# Side-chain replacements in a minibinder against a MarR family regulator

The target is a DNA-binding MarR family transcriptional regulator from Actinomycetes.

Target sequence: MEDDSEETGLLWPVFNAFVRVETEVWNALDARLRSEHQLTLGRVETMQVLQDIGPCRVNDIAEALVITVGGVSKIVDRVEAAGHCRRRSHPDDRRSSLVELTPAGRRALARATGTLEAELSARWEGVLTLRQLQQLRTILGRLRPAAPSLTTNEKRNS

Starting binder: SNIRIGYQDRYFFAEIQNDVYLKALERYRELGDRFTDEEARALVERLVKEGVREFHREYPQYDIKELEELMKRNVLEDLEAYKRLQQ

Computed backbone of the complex, before any changes:
């Protein structure tokens, strides 16, 4: 398969485009969180999971973020050290811990969310229409073979 | 200069980068105008080397010099942004 003969090989260029856009946006979000809030994007994502699903195990967070349990455990340690979450004994299994947001964590997440929304708006508002954003979300959802169904806001027949 | 840190690995890299930034920011807050640009660059370079060594022990596949340049650039840019907000 020759480089010059890969016109039907749009898949590789599309993959590279995904990687480039995601990397640039991830880095920009992380940088703004660092400068404005002294947080990392990983910590904010962790707090978002805790807000969305409530008290849960580290394994649940790792599954939601699609990263290793060891990686999430390190992040949770730092979120806890900042006072933004706490661990407590699991009511049904005292050998495991539940992680939950503190009031300070909920406030920090709210402030950080404003920064995330501002950065995404600055990058994509005026570049994509609302229709194009909805199409993109649908396309990306189709590309995940184990992906959950789209949320209620994206379901046409609900 | 095409270093790309993998999806899993960037989480730890970002934590170390944040640690370096906060240490440098603390020094700037202590000294204010007496913390010269030369001193800031020297401090950041030293902290970056320490932090990258920690990261590289876990992720030895990355080039140390490229990691150092990336983190140094990011931290110095963040310090400059902070200084501008104080003006």
């Amino acid at each position: 398969m020759e480089d010059d003969s890969e016109e039907t090989g749009l898949l590789w260029p599309v993959f590279n485009a995904f990687v480039r856009v995601e990397t640039e946006v991830w880095n920009a979000l992380d940088a703004r969180l660092r400068s404005e809030h002294q947080l990392t994007l990983g910590r904010v994502e962790t707090m978002q999971v805790l807000q969305d699903i409530g008290p849960c195990r580290v394994n649940d967070i790792a599954e939601a973020l699609v990263i290793t349990v060891g990686g999430v455990s390190k992040i949770v340690d730092r979120v806890e050290a900042a006072g933004h979450c706490r661990r407590r004994s699991h009511p049904d299994d005292r050998r495991s811990s539940l992680v939950e947001l503190t009031p300070a964590g909920r406030r920090a997440l709210a402030r950080a969310t404003g920064t995330l929304e501002a950065e995404l708006s600055a990058r994509w508002e005026g570049v994509l229409t609302l229709r194009q954003l909805q199409q993109l979300r649908t396309i990306l959802g189709r590309l995940r073979p184990a992906a959950p169904s789209l949320t209620t806001n994206e379901k046409r027949n609900s | 200069s095409n270093i790309r840190i993998g999806y899993q690995d960037r989480y730890f890299f970002a934590e170390i980068q944040n640690d370096v930034y906060l240490k440098a920011l603390e020094r700037y807050r202590e000294l204010g105008d007496r913390f010269t640009d030369e001193e800031a660059r020297a401090l950041v370079e030293r902290l970056v080397k320490e932090g990258v060594r920690e990261f590289h022990r876990e992720y030895p596949q990355y080039d140390i010099k490229e990691l150092e340049e990336l983190m140094k650039r990011n931290v110095l840019e963040d310090l400059e942004a902070y200084k501008r907000l104080q003006q």

Every structure and outcome here comes from computational prediction, not from measurement in an assay.

1. The starting binder is the first reference, the design to beat. E15D shortens its Glu15, which sits in helix 1, hydrogen-bonds to target Thr40 and forms salt bridges with target Arg43 and Arg78. Predicted binding is far weaker. No reliable pose emerges, but since the charge is kept, the likely problem is that aspartate cannot reach these partners.

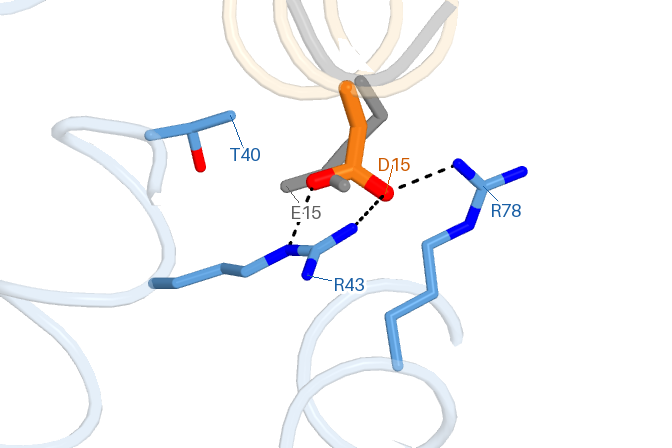
E15D beside target Thr40, Arg43 and Arg78, with the old side chain gray, the new one orange and target residues blue. Dashes in these pictures mark polar contacts in a single prediction; the description keeps to bonds found in a majority of the models.

2. R4Q changes the binder's loop residue Arg4, which rests on target Val19, while E15S replaces the glutamate facing target Thr40, Arg43 and Arg78. The design comes out far behind in the prediction. Its placement on the target is uncertain. Serine cannot form salt bridges, a plausible cause, though R4Q may contribute.

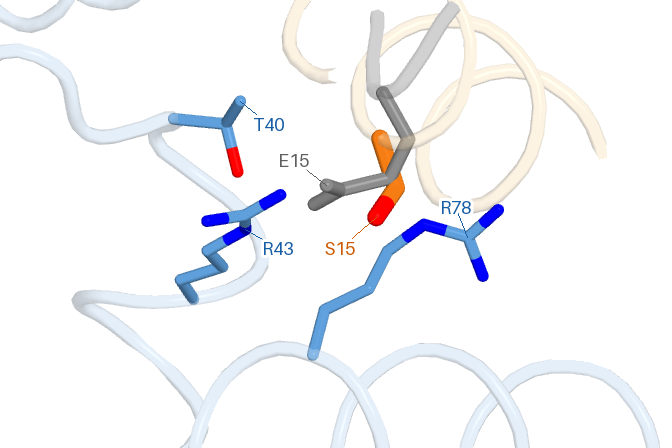
E15S with target Thr40, Arg43 and Arg78.

3. N18D turns an amide into an acid in binder helix 1, where Asn18 lies against target Arg34 and Thr40. The predicted effect is strongly negative. Asp18 keeps the Thr40 contact but leaves Arg34 and pairs with target Arg43, while binder Gln17 and Leu22 lose touch with target Arg34 and Gln38, respectively. The new salt bridge may come at the expense of the surrounding fit.

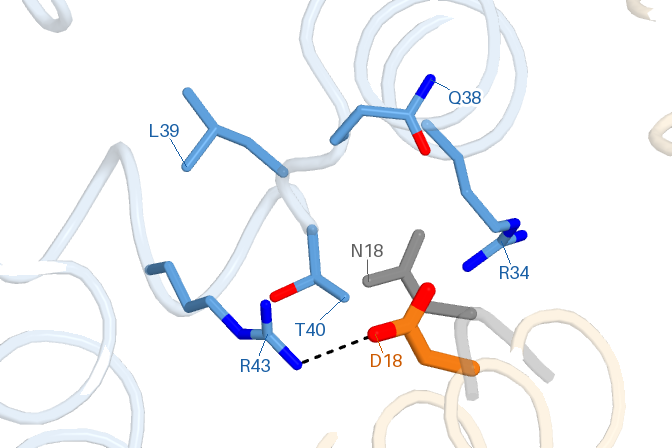
N18D with target Arg34, Gln38, Thr40 and Arg43.

4. E15A leaves only a methyl group where binder Glu15 meets target Thr40, Arg43 and Arg78. Predicted binding is sharply reduced, and no dependable pose is found. Together with the aspartate result, this suggests that the site needs both the charge and the length of glutamate.

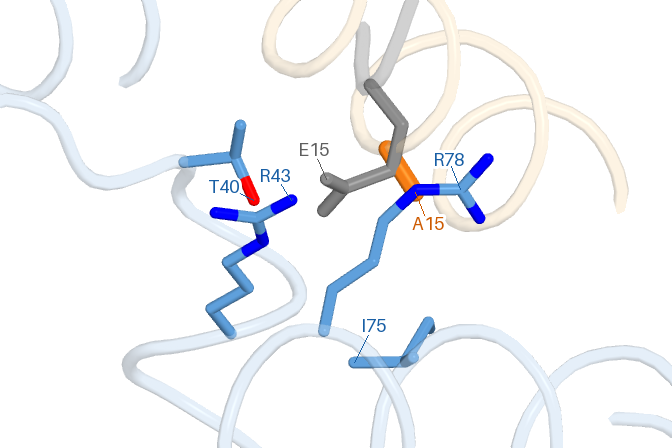
E15A with target Thr40, Arg43, Ile75 and Arg78.

5. D78E lengthens the acid in binder helix 3 that forms a salt bridge with target Arg34. In the prediction, this design falls far behind. The bridge survives, but the binder shifts, and its Tyr7 and Gln8 lose hydrogen bonds to the backbone of target Leu65 and Thr68. Accommodating the longer side chain may disturb distant parts of the interface.

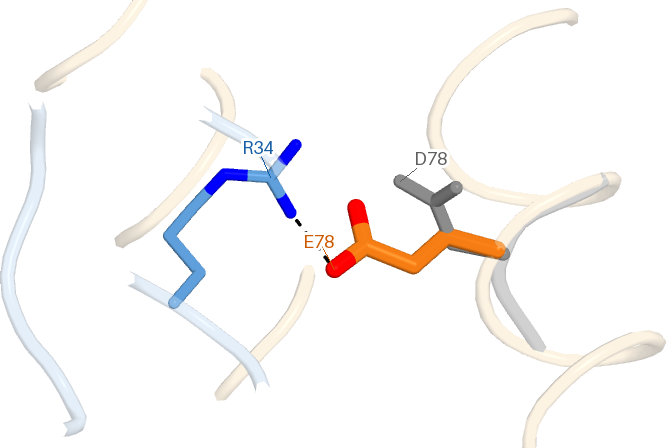
D78E beside target Arg34, with the old binder laid onto the new pose.

6. R10W replaces binder Arg10 in helix 1, which pairs with target Glu22 and leans on Trp26, and N18D again alters the contact with target Arg34 and Thr40. Predicted binding is much weaker. There is no trustworthy pose to inspect. Because N18D is damaging alone, the tryptophan's own effect cannot be judged.

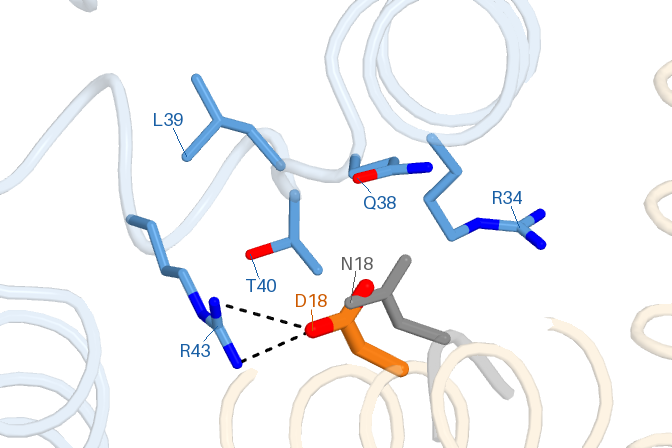
N18D among target Arg34, Gln38, Leu39, Thr40 and Arg43.

7. N18E puts a longer acid where binder Asn18 touches target Arg34 and Thr40. The predicted effect is large and negative, so the starting binder remains the reference. Glu18 keeps both contacts, but binder Gln17 and Tyr21 come away from target Arg34. With both acids faring poorly, the position appears to prefer a neutral amide, which can donate a hydrogen bond as a carboxylate cannot.

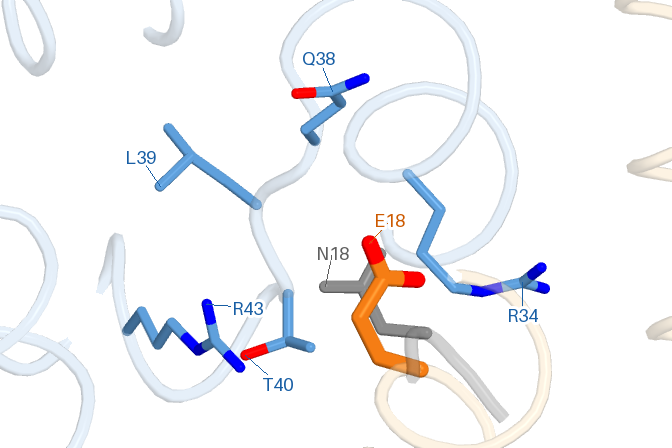
N18E with target Arg34, Gln38, Thr40 and Arg43.

8. Q8E adds a charge early in binder helix 1, where Gln8 touches target Ile67 and hydrogen-bonds to the backbone of Val66 and Thr68 in the same loop. Predicted binding is improved, and Q8E joins the reference. Glu8 lies against target Ile67 and Thr68, bonding to both the backbone and the side chain of Thr68. A carboxylate probably suits this spot because it accepts hydrogen bonds well from a backbone NH and a hydroxyl.

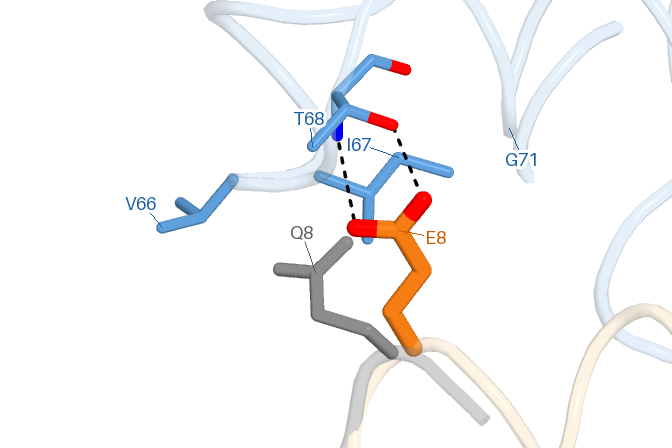
Q8E with target Val66, Ile67, Thr68 and Gly71.

9. E8I swaps the binder acid bonded to target Thr68 for a hydrophobic residue, and N74W enlarges a helix 3 residue that only grazes target Arg34. The pair comes out far behind in the prediction. Ile8 still touches target Ile67 and Thr68 but makes no hydrogen bonds, and Trp74 finds no lasting partner. The missing bonds are a likely cause, although neither replacement is tested alone.

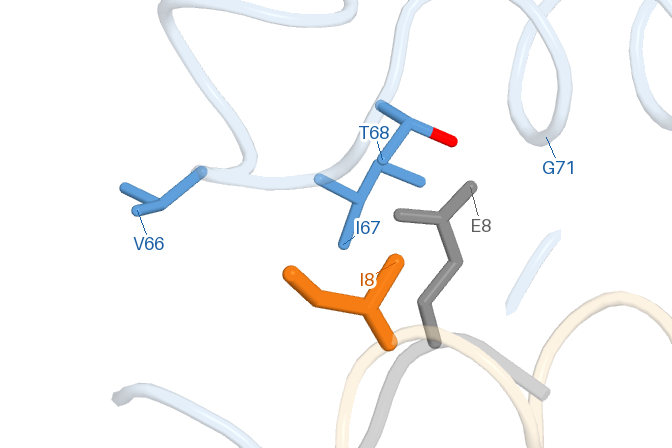
E8I with target Val66, Ile67, Thr68 and Gly71.

10. Y21F removes the hydroxyl from binder Tyr21, a helix 1 residue resting on target Arg34 and Ser35. Predicted binding is stronger, and the reference now carries Q8E and Y21F. Phe21 touches the same residues, while binder Tyr11 picks up a contact with target Ile67. The ring alone seems sufficient, but the contacts do not clearly explain the gain.

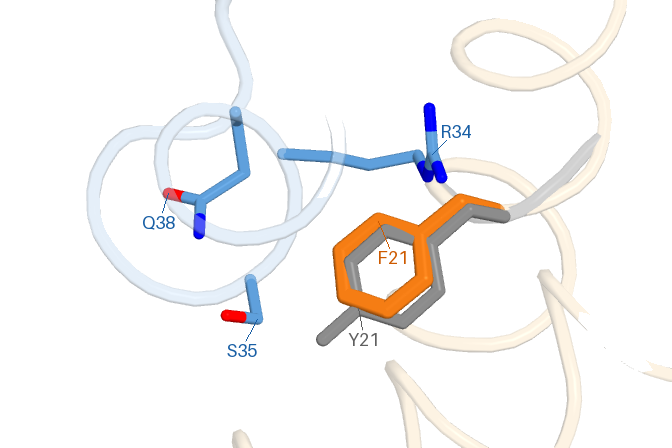
Y21F with target Arg34, Ser35 and Gln38.

11. R10V puts a short, branched side chain in place of the binder arginine that engages target Glu22 and Trp26. The predicted effect is negative. Val10 still touches Trp26, so the lost salt bridge to Glu22 is the simplest explanation.

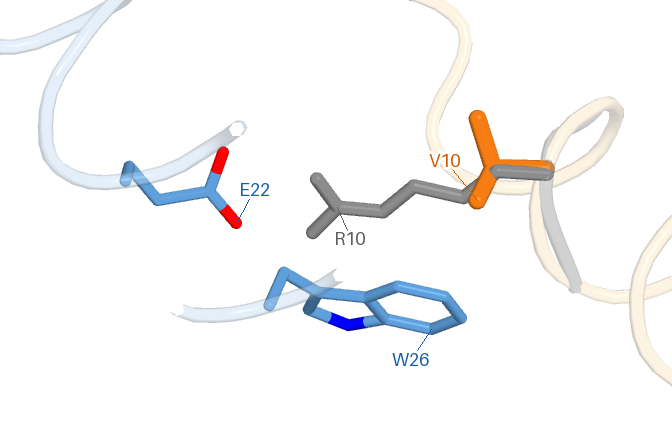
R10V with target Glu22 and Trp26.

12. Q17H changes binder Gln17, which lies on target Arg34, and L85V shortens binder Leu85, which reaches target Glu36 from helix 3. Predicted binding is reduced. His17 adds a hydrogen bond to Arg34, but Val85 makes no persistent contact, and binder Phe21 and Leu25 part from target Ser35 and Gln38. The lost packing may outweigh the new bond, though either replacement could be responsible.

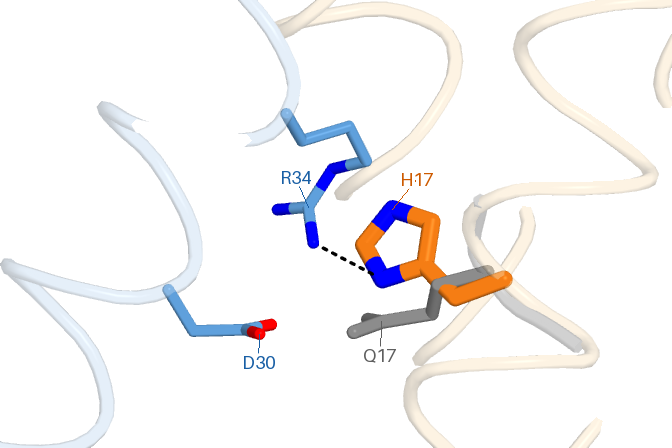
Q17H with target Asp30 and Arg34.

13. A14L enlarges binder Ala14, which faces target Trp26 from helix 1. The prediction puts this design far behind. Leu14 still meets Trp26, but binder Asn18 loses a hydrogen bond that it makes to the target Gln38 backbone in the reference. Binder Gln17 and Phe21 also lose contact with target Arg34 and Ser35. The extra bulk probably keeps the helix from settling closely.

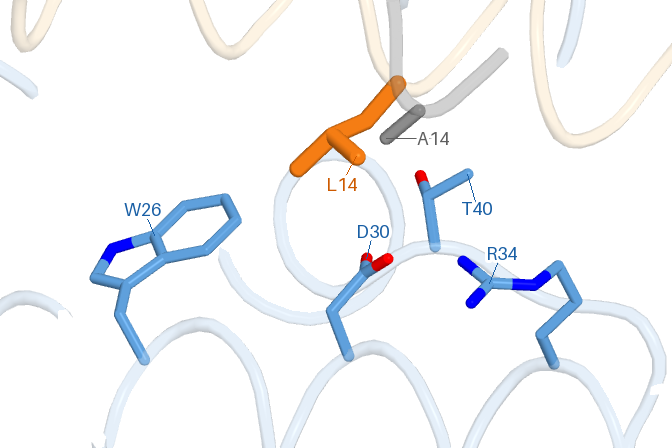
A14L with target Trp26, Asp30, Arg34 and Thr40.

14. Y11L replaces binder Tyr11 in helix 1, which nestles among target Trp26, Gly42, Glu45, Ile67 and Ile75 and hydrogen-bonds to Glu45. Alongside it, Y82H changes a helix 3 residue that brushes target Ser35 and Gln38. Predicted binding is weaker. Leu11 keeps only Trp26 and Ile75, although binder Tyr7 takes over the Glu45 bond and His82 bonds to the Ser35 backbone. Leucine probably fills the pocket less well, but its effect is not isolated.

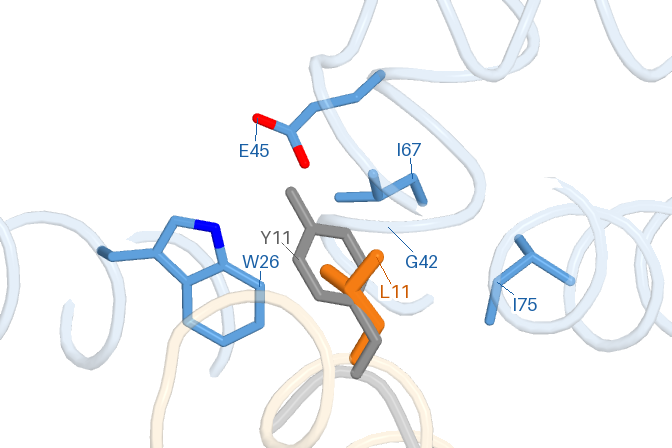
Y11L with target Trp26, Gly42, Glu45, Ile67 and Ile75.

15. A14S adds a hydroxyl to the binder alanine beside target Trp26, and D78S removes the binder acid paired with target Arg34. This design comes out ahead in the prediction, and both replacements enter the reference. Ser14 hydrogen-bonds to target Asp30, while Ser78 sits against target Arg34 and hydrogen-bonds to it. Small polar side chains may supply bonds without crowding, though the gain cannot be assigned to either one.

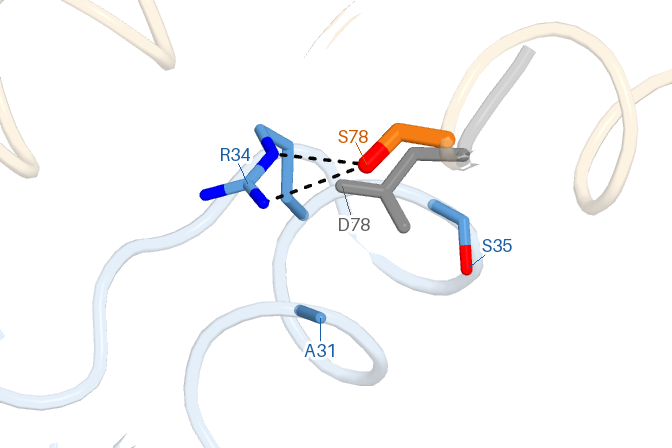
D78S with target Ala31, Arg34 and Ser35.

16. R53A trims Arg53 in binder helix 2, which has no consistent contact with the target. Predicted binding is essentially unchanged, and the reference keeps Arg53. Ala53 makes no regular contact either, which probably explains the indifference.

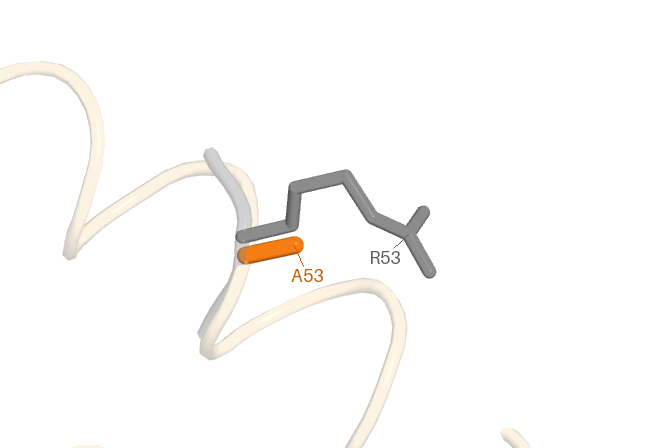
R53A, with no target residue near enough to be drawn.

The best design overall is design 15, which carries Q8E, A14S, Y21F and D78S. Its interface is confidently modelled, and its predicted binding is far stronger than that of the starting binder.

Final binder: SNIRIGYEDRYFFSEIQNDVFLKALERYRELGDRFTDEEARALVERLVKEGVREFHREYPQYDIKELEELMKRNVLESLEAYKRLQQ

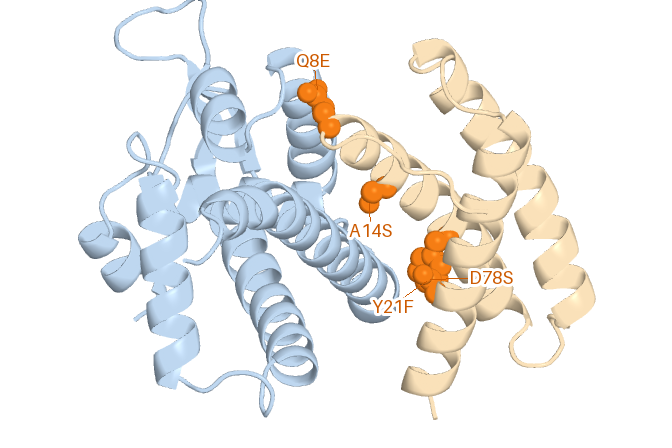
The whole final complex, with the target pale blue, the binder pale orange and the side chains that differ from the start as orange spheres.

Against this target, the predictions favor an interface carried mainly by binder helix 1. The clearest requirement is glutamate at position 15, reaching target Thr40, Arg43 and Arg78. They also favor Glu8 for hydrogen bonds to target Thr68, Arg10 for pairing with target Glu22, neutral Asn18 beside target Gln38 and Thr40, and Phe21 against target Arg34 and Ser35. Less directly, paired replacements support Tyr11 in the pocket by target Trp26 and Glu45, and serines at binder positions 14 and 78, facing target Asp30 and Arg34.

In the binder, the predictions disfavor shortening Glu15, placing an acid at position 18, and adding bulk at position 14 or length at position 78. A new salt bridge or hydrogen bond is no guarantee of stronger predicted binding when contacts elsewhere are lost.